The target is UPF0235 protein GX455_09535 from Phycisphaerae.

Target sequence: MIRSGSEQSDSPALLTVKVVPGSSRTQVAGKLGDMIKIKIAAPPEKGKANECLIDFLSETLGCRRHDIQLVRGQSQPVKQLQIAGLSLETIRQRLGLPNAD

Starting nanobody binder, numbered sequentially along the chain: QVQLQESGGGLVQPGGSLRLSCAASGSISGANGVGWYRQAPGKQREPVAISTKYAGTNYAEPVKGRFTISRDNAQNKVYLQMNSLKPEDTAVYYCWLFFRSSGRDSWGQGTQVTVSS

Predicted complex (target, then binder):
Amino acid sequence: MIRSGSEQSDSPALLTVKVVPGSSRTQVAGKLGDMIKIKIAAPPEKGKANECLIDFLSETLGCRRHDIQLVRGQSQPVKQLQIAGLSLETIRQRLGLPNAD
Amino acid sequence: QVQLQESGGGLVQPGGSLRLSCAASGSISGANGVGWYRQAPGKQREPVAISTKYAGTNYAEPVKGRFTISRDNAQNKVYLQMNSLKPEDTAVYYCWLFFRSSGRDSWGQGTQVTVSS
């Protein structure tokens, strides 16, 4: 049997999101180029939107909170997160996003 | 491990409608994600609609406004209402559940949808 070389990545995936506040529900709102737009149902206070974002990703992706690190954009609408234990392909699938878009 | 069985596929003319059902062998109320994927001949399986308890529903761009996912936790069923069907919607449609507690996906065997005159 010849094994494919594909498997879950050991390197953290780097996910770039644009946070859109003021939604009644936290949800994926589509793509903006290579960024993923995510509506956040949280107060505008710093830290609250970030906690909501991390909770949403943990629940949706099925990973632990400490597997998700906000590495850039803590005070900005465009944020970068590292997600351990999942490939970017798997992340996009669980977010309901096509790979080509 | 929950088992899934799709039904409701078939042959339909362009512009028609179909409603897919997915019966689960156990409770779906604890699922972190429920969804539908499809695979056309020669293509990779792609997401169609995914719904979660906390983040709402996300649709693939080609189906937005035409397809609606829903679920019935009491009957352990997931549905996909497909309206205004087009030939490019022809595919095998798979029901999908994801449980965070197990870290595992559950997939159905698929139901064929063919949109053709």

All structures and binding changes described here are computed predictions, not measurements.

## Trial 1: binder position 58

Asn58, in the binder's CDR2, only grazes the target's Val28 and Leu95. Is the Asn58Asp variant expected to keep, gain or lose binding?

It is likely to lose binding, so the starting design remains the running best. No reliable pose emerges. A negative charge may be unwelcome beside these nonpolar residues.

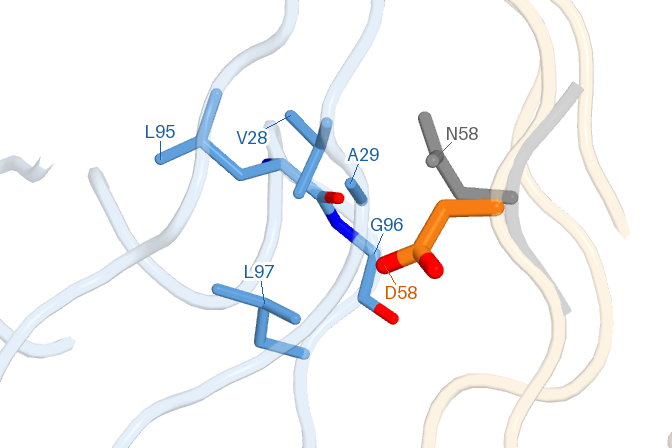
Asn58Asp laid onto the earlier pose near target Val28 and Leu95, with the old side chain gray, the new one orange and target residues blue. In every panel, a dashed line is a polar contact in that particular model; only those that persist from model to model count as bonds in the text.

## Trial 2: binder position 56

Gly56, in CDR2, lightly brushes the target's Arg25 and Thr26. With Gly56Val, would the complex be more or less stable?

More stable, by prediction, and Val56 is carried forward. It packs against Arg25 and Gln27 and forms a backbone-to-backbone hydrogen bond with Thr26. The pose shifts, adding contacts that include a salt bridge from binder Arg100 to target Glu59. Valine favors an extended backbone, which probably suits pairing beside the target's strand.

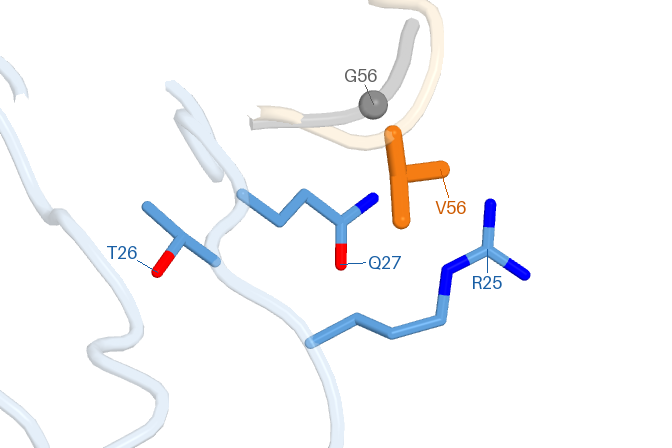
Gly56Val with target Arg25, Thr26 and Gln27.

## Trial 3: binder position 96

Trp96, in CDR3, rests against the target's Arg94. If Trp96Arg were made, would binding suffer?

Yes, predicted binding suffers badly, and the replacement is dropped. The model cannot place the variant with confidence. An aromatic ring is a good partner for arginine, whereas a second positive charge would likely repel it.

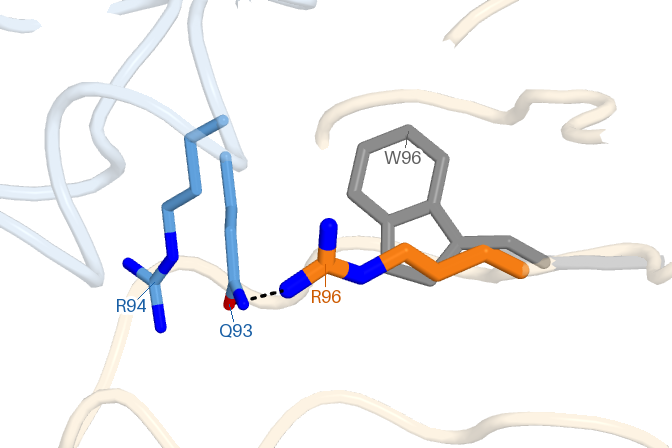
Trp96Arg with target Gln93 and Arg94.

## Trial 4: binder position 32

Asn32, in CDR1, hydrogen-bonds to the backbone of the target's Glu59. Should Asn32Lys keep, gain or lose binding?

It is expected to lose a great deal, leaving the running best unchanged. No dependable pose is found. Although lysine complements glutamate in charge, it may be too long to reproduce the short amide's backbone bond.

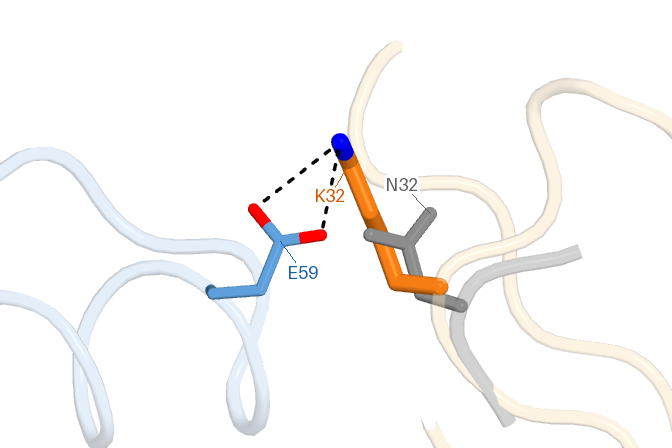
Asn32Lys with target Glu59.

## Trial 5: binder position 100

Arg100, in CDR3, hydrogen-bonds to the target's Ser58 and the backbone of Cys63, packs against Glu59 and Gly62, and forms a salt bridge with Glu59. Would Arg100Thr make the complex more or less stable?

It is modelled as about equally stable, and the running best keeps arginine. Thr100 retains only the Gly62 contact. In a shifted pose, binder Thr52 and Ala55 lose their packing, but binder Tyr37 gains a hydrogen bond to target Gln93, and Tyr54 bonds to target Val28 and Glu59. These gains may offset the losses.

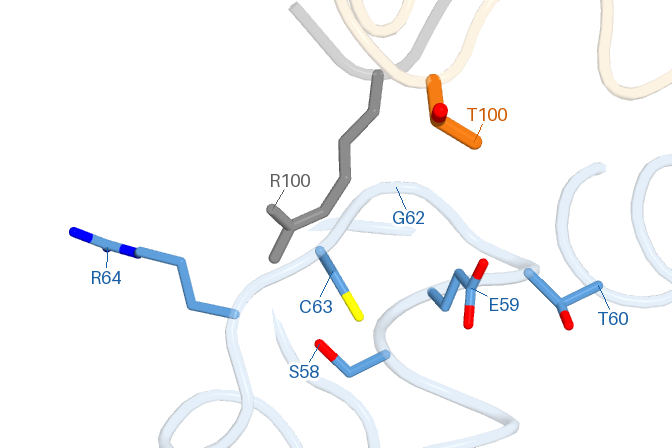
Arg100Thr with target Ser58, Glu59, Gly62 and Cys63.

## Trial 6: binder position 55

Ala55, in CDR2, nestles against the target's Thr26 and Phe56. Would Ala55Asn harm binding?

Yes, the predicted loss is large, so alanine stays. The variant has no trustworthy pose. A spot that fits a methyl group probably has little room for a larger, polar side chain.

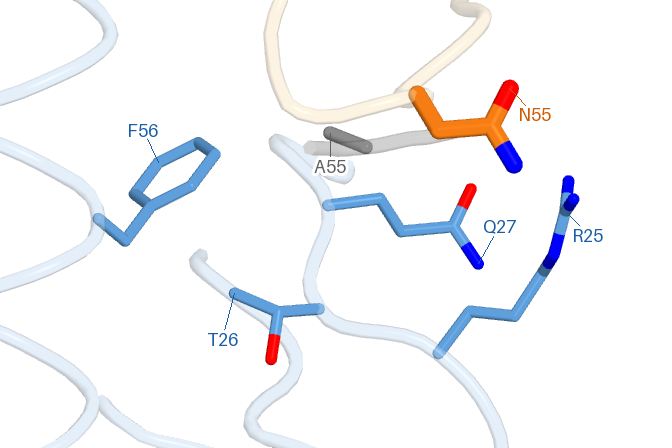
Ala55Asn with target Thr26 and Phe56.

## Trial 7: binder positions 100 and 105

Arg100 engages the target's Ser58, Glu59, Gly62 and Cys63. Asp105, also in CDR3, hydrogen-bonds to target Gln93 and forms a salt bridge with Arg94. Are Arg100Leu and Asp105Ile together likely to keep, gain or lose binding?

They are predicted to lose much of it, and neither is retained. No convincing pose results. Hydrocarbon side chains cannot make either salt bridge, a plausible cause, though the two replacements cannot be judged separately.

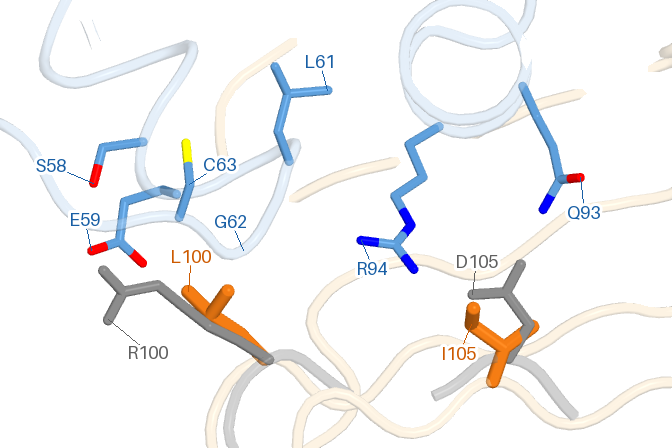
Arg100Leu and Asp105Ile laid onto the earlier pose near target Ser58, Glu59, Gln93 and Arg94.

## Trial 8: binder positions 58 and 98

In the running best, Asn58 hydrogen-bonds to the backbone of target Leu95, while Phe98, in CDR3, packs against target Leu61, Gly62 and Arg94. With Asn58Trp and Phe98Tyr, would the complex be more or less stable?

Less stable, the model predicts, so both are set aside. Trp58 lies against target Pro98. Tyr98 still packs on Arg94 and hydrogen-bonds to it and to the Leu61 and Gly62 backbones. However, the pose moves, and binder Thr52 and Ala55 lose their packing. The new contacts apparently fail to repay this, and either replacement could be responsible.

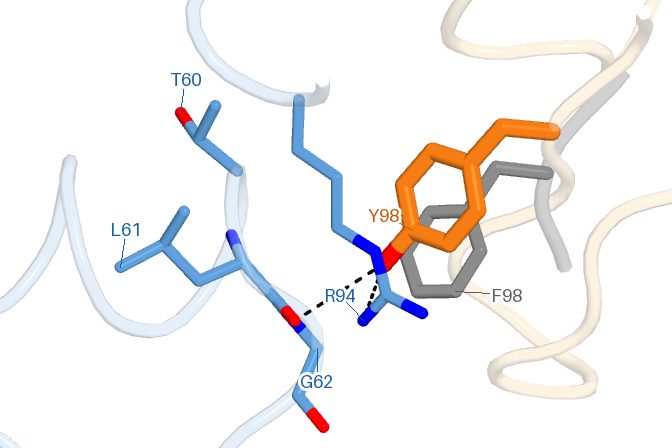
Phe98Tyr with target Leu61, Gly62 and Arg94.

## Trial 9: binder position 100

Arg100 has its salt bridge to target Glu59 and its hydrogen bonds to Ser58 and Cys63. If Arg100Phe were made, would binding suffer?

Yes, severely in the prediction, and arginine remains. The binder's placement becomes uncertain. Since threonine was tolerated, losing the charge is unlikely to be the whole explanation. A bulky nonpolar ring may fit this polar patch poorly.

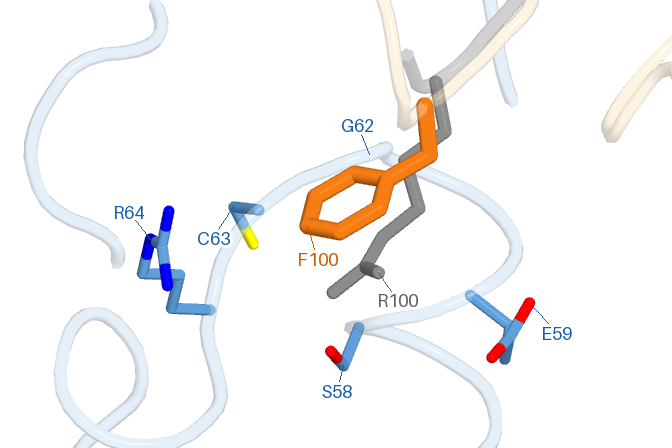
Arg100Phe with target Ser58, Glu59, Gly62 and Cys63.

## Trial 10: binder positions 32 and 54

Asn32 bonds to the backbone of target Glu59, and Tyr54, in CDR2, packs against the same residue. Is a variant with Asn32Asp and Tyr54Phe expected to keep, gain or lose binding?

It is likely to lose binding heavily and is discarded. No pose is well supported. Aspartate gives up a hydrogen-bond donor and brings a like charge near Glu59, while phenylalanine removes a hydroxyl. Either could matter.

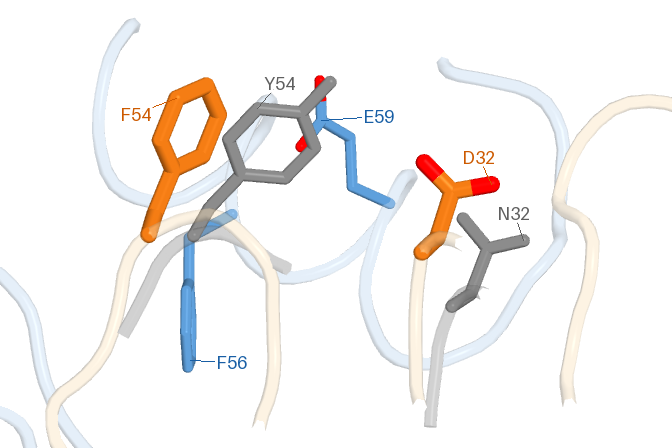
Tyr54Phe and Asn32Asp with target Phe56 and Glu59.

## Trial 11: binder position 50

Ile50, in CDR2, sits against the target's Gly96. Would Ile50Val leave the complex more or less stable?

Much more stable, as computed, and this becomes the running best. Val50 keeps the Gly96 contact, and binder Arg100 adds a hydrogen bond to the backbone of target Ser58. The smaller side chain may allow a closer fit, but these contacts hardly explain so large a gain.

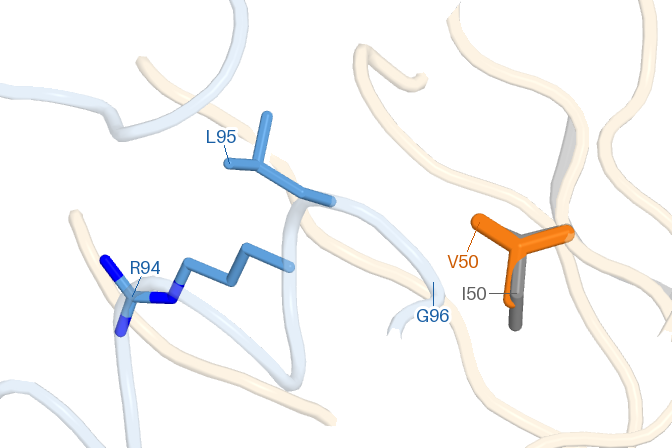
Ile50Val with target Arg94, Leu95 and Gly96.

## Trial 12: binder positions 52 and 57

In CDR2, Thr52 packs against the target's Thr60, while Thr57 has no lasting target contact. Would Thr52Leu with Thr57Ala hurt binding?

No, predicted binding improves, and both are carried forward. Leu52 touches Thr60 and also reaches target Leu95, while Ala57 makes no steady contact. Binder Tyr37 gains a hydrogen bond to target Gln93 as binder Asp105 loses one. Extra hydrophobic packing is a plausible reason, although the benefit is established only for the pair.

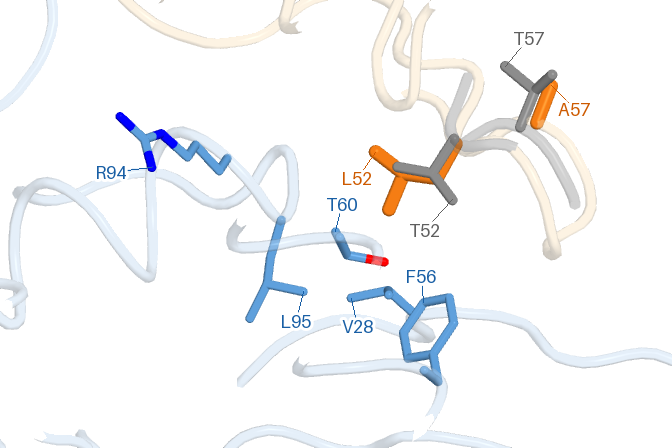
Thr52Leu and Thr57Ala with target Val28, Phe56, Thr60 and Leu95.

## Trial 13: binder positions 52 and 55

Leu52 touches the target's Thr60 and Leu95, and Ala55 touches its Thr26 and Phe56. Should Leu52Thr with Ala55Arg keep, gain or lose binding?

The pair is expected to lose binding, so the running best stands. Thr52 packs against Phe56 instead, and Arg55 merely skims target Arg25. Binder Asn32 and Tyr54 lose contacts with target Glu59. Despite new hydrogen bonds elsewhere, the combination probably disrupts CDR2's snug nonpolar fit.

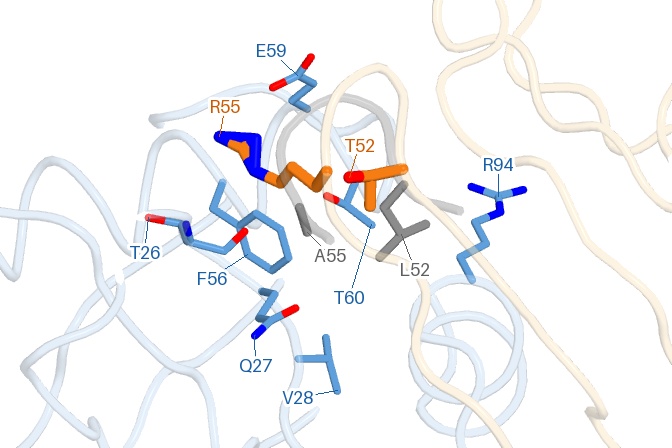
Leu52Thr and Ala55Arg with target Thr26, Phe56, Glu59 and Thr60.

## Trial 14: binder position 58

Asn58 now hydrogen-bonds to the backbone of target Val28. With Asn58Gly, would the complex be more or less stable?

Far less stable, by prediction, and asparagine is kept. The model settles on no firm pose. Glycine removes the amide and may loosen CDR2. Together with the aspartate result, this suggests that a neutral hydrogen-bonding side chain matters here.

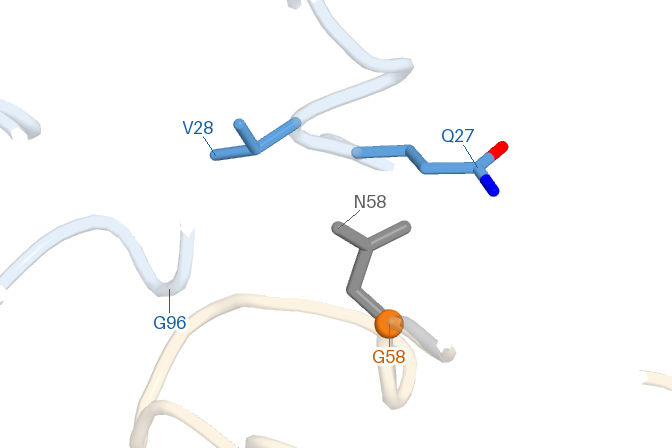
Asn58Gly laid onto the earlier pose near target Gln27, Val28 and Gly96.

## Trial 15: binder positions 56 and 98

Val56 packs against target Arg25 and Gln27 and pairs with the Thr26 backbone. Phe98 covers target Leu61, Gly62 and Arg94. If Val56Ser and Phe98Asp were made, would binding suffer?

Yes, a steep drop is predicted, and neither is adopted. No credible pose is obtained. Both trade nonpolar surface for small polar groups, probably weakening two packing sites, but their separate shares are unknown.

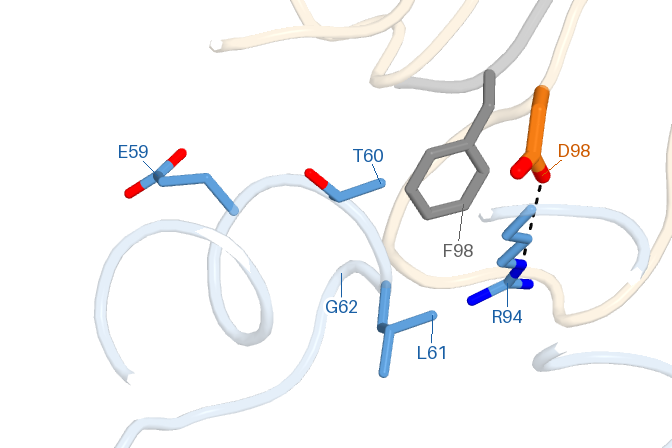
Phe98Asp with target Leu61, Gly62 and Arg94.

## Trial 16: binder positions 58 and 100

Asn58 bonds to the target's Val28 backbone, and Arg100 engages target Ser58, Glu59, Gly62 and Cys63. Are Asn58Leu and Arg100Thr together expected to keep, gain or lose binding?

They are likely to lose a great deal, and the running best is unchanged. Leu58 only brushes Val28 and the target's Leu95 to Leu97. Thr100 touches Gly62 and bonds to the Glu59 backbone, while binder Ala55 slips off target Thr26 and Phe56. Threonine's earlier tolerance casts suspicion on Leu58, but that was in a different design, so the cause remains uncertain.

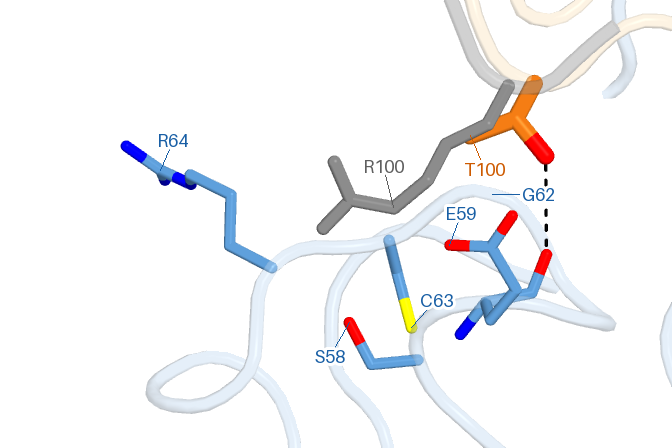
Arg100Thr with target Ser58, Glu59, Gly62 and Cys63.

## What the predictions favor

The best design comes from trial 12 and carries Ile50Val, Thr52Leu, Gly56Val and Thr57Ala. It has a confidently modelled interface and is predicted to bind far better than the starting design.

Final sequence: QVQLQESGGGLVQPGGSLRLSCAASGSISGANGVGWYRQAPGKQREPVAVSLKYAVANYAEPVKGRFTISRDNAQNKVYLQMNSLKPEDTAVYYCWLFFRSSGRDSWGQGTQVTVSS

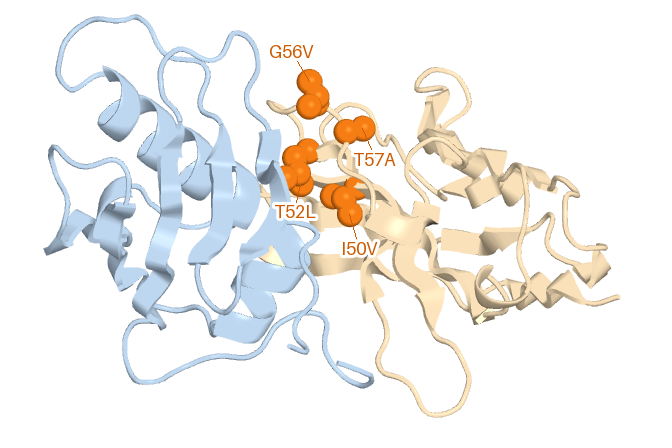
The whole final complex, with the target pale blue, the binder pale orange and side chains that differ from the start as orange spheres.

In CDR2, the predictions favor closely sized nonpolar side chains: Val50 against target Gly96, Ala55 against target Thr26 and Phe56, and Val56 alongside target Arg25 to Gln27. Leu52, favored together with Ala57, spans target Thr60 and Leu95. Short neutral amides suit binder positions 32 and 58, where they bond to the backbones of target Glu59 and Val28.

Around the target's Arg94, the favored design places aromatic Trp96 and Phe98 and acidic Asp105, with framework Tyr37 and Trp107 meeting target Gln93. Target Glu59 is flanked by binder Tyr54 and Arg100, although threonine can stand in at position 100 in one setting.

The predictions argue against a positive charge at binder position 96, larger polar residues at 55, bulky hydrophobic residues at 100, and giving up asparagine at 32 or 58.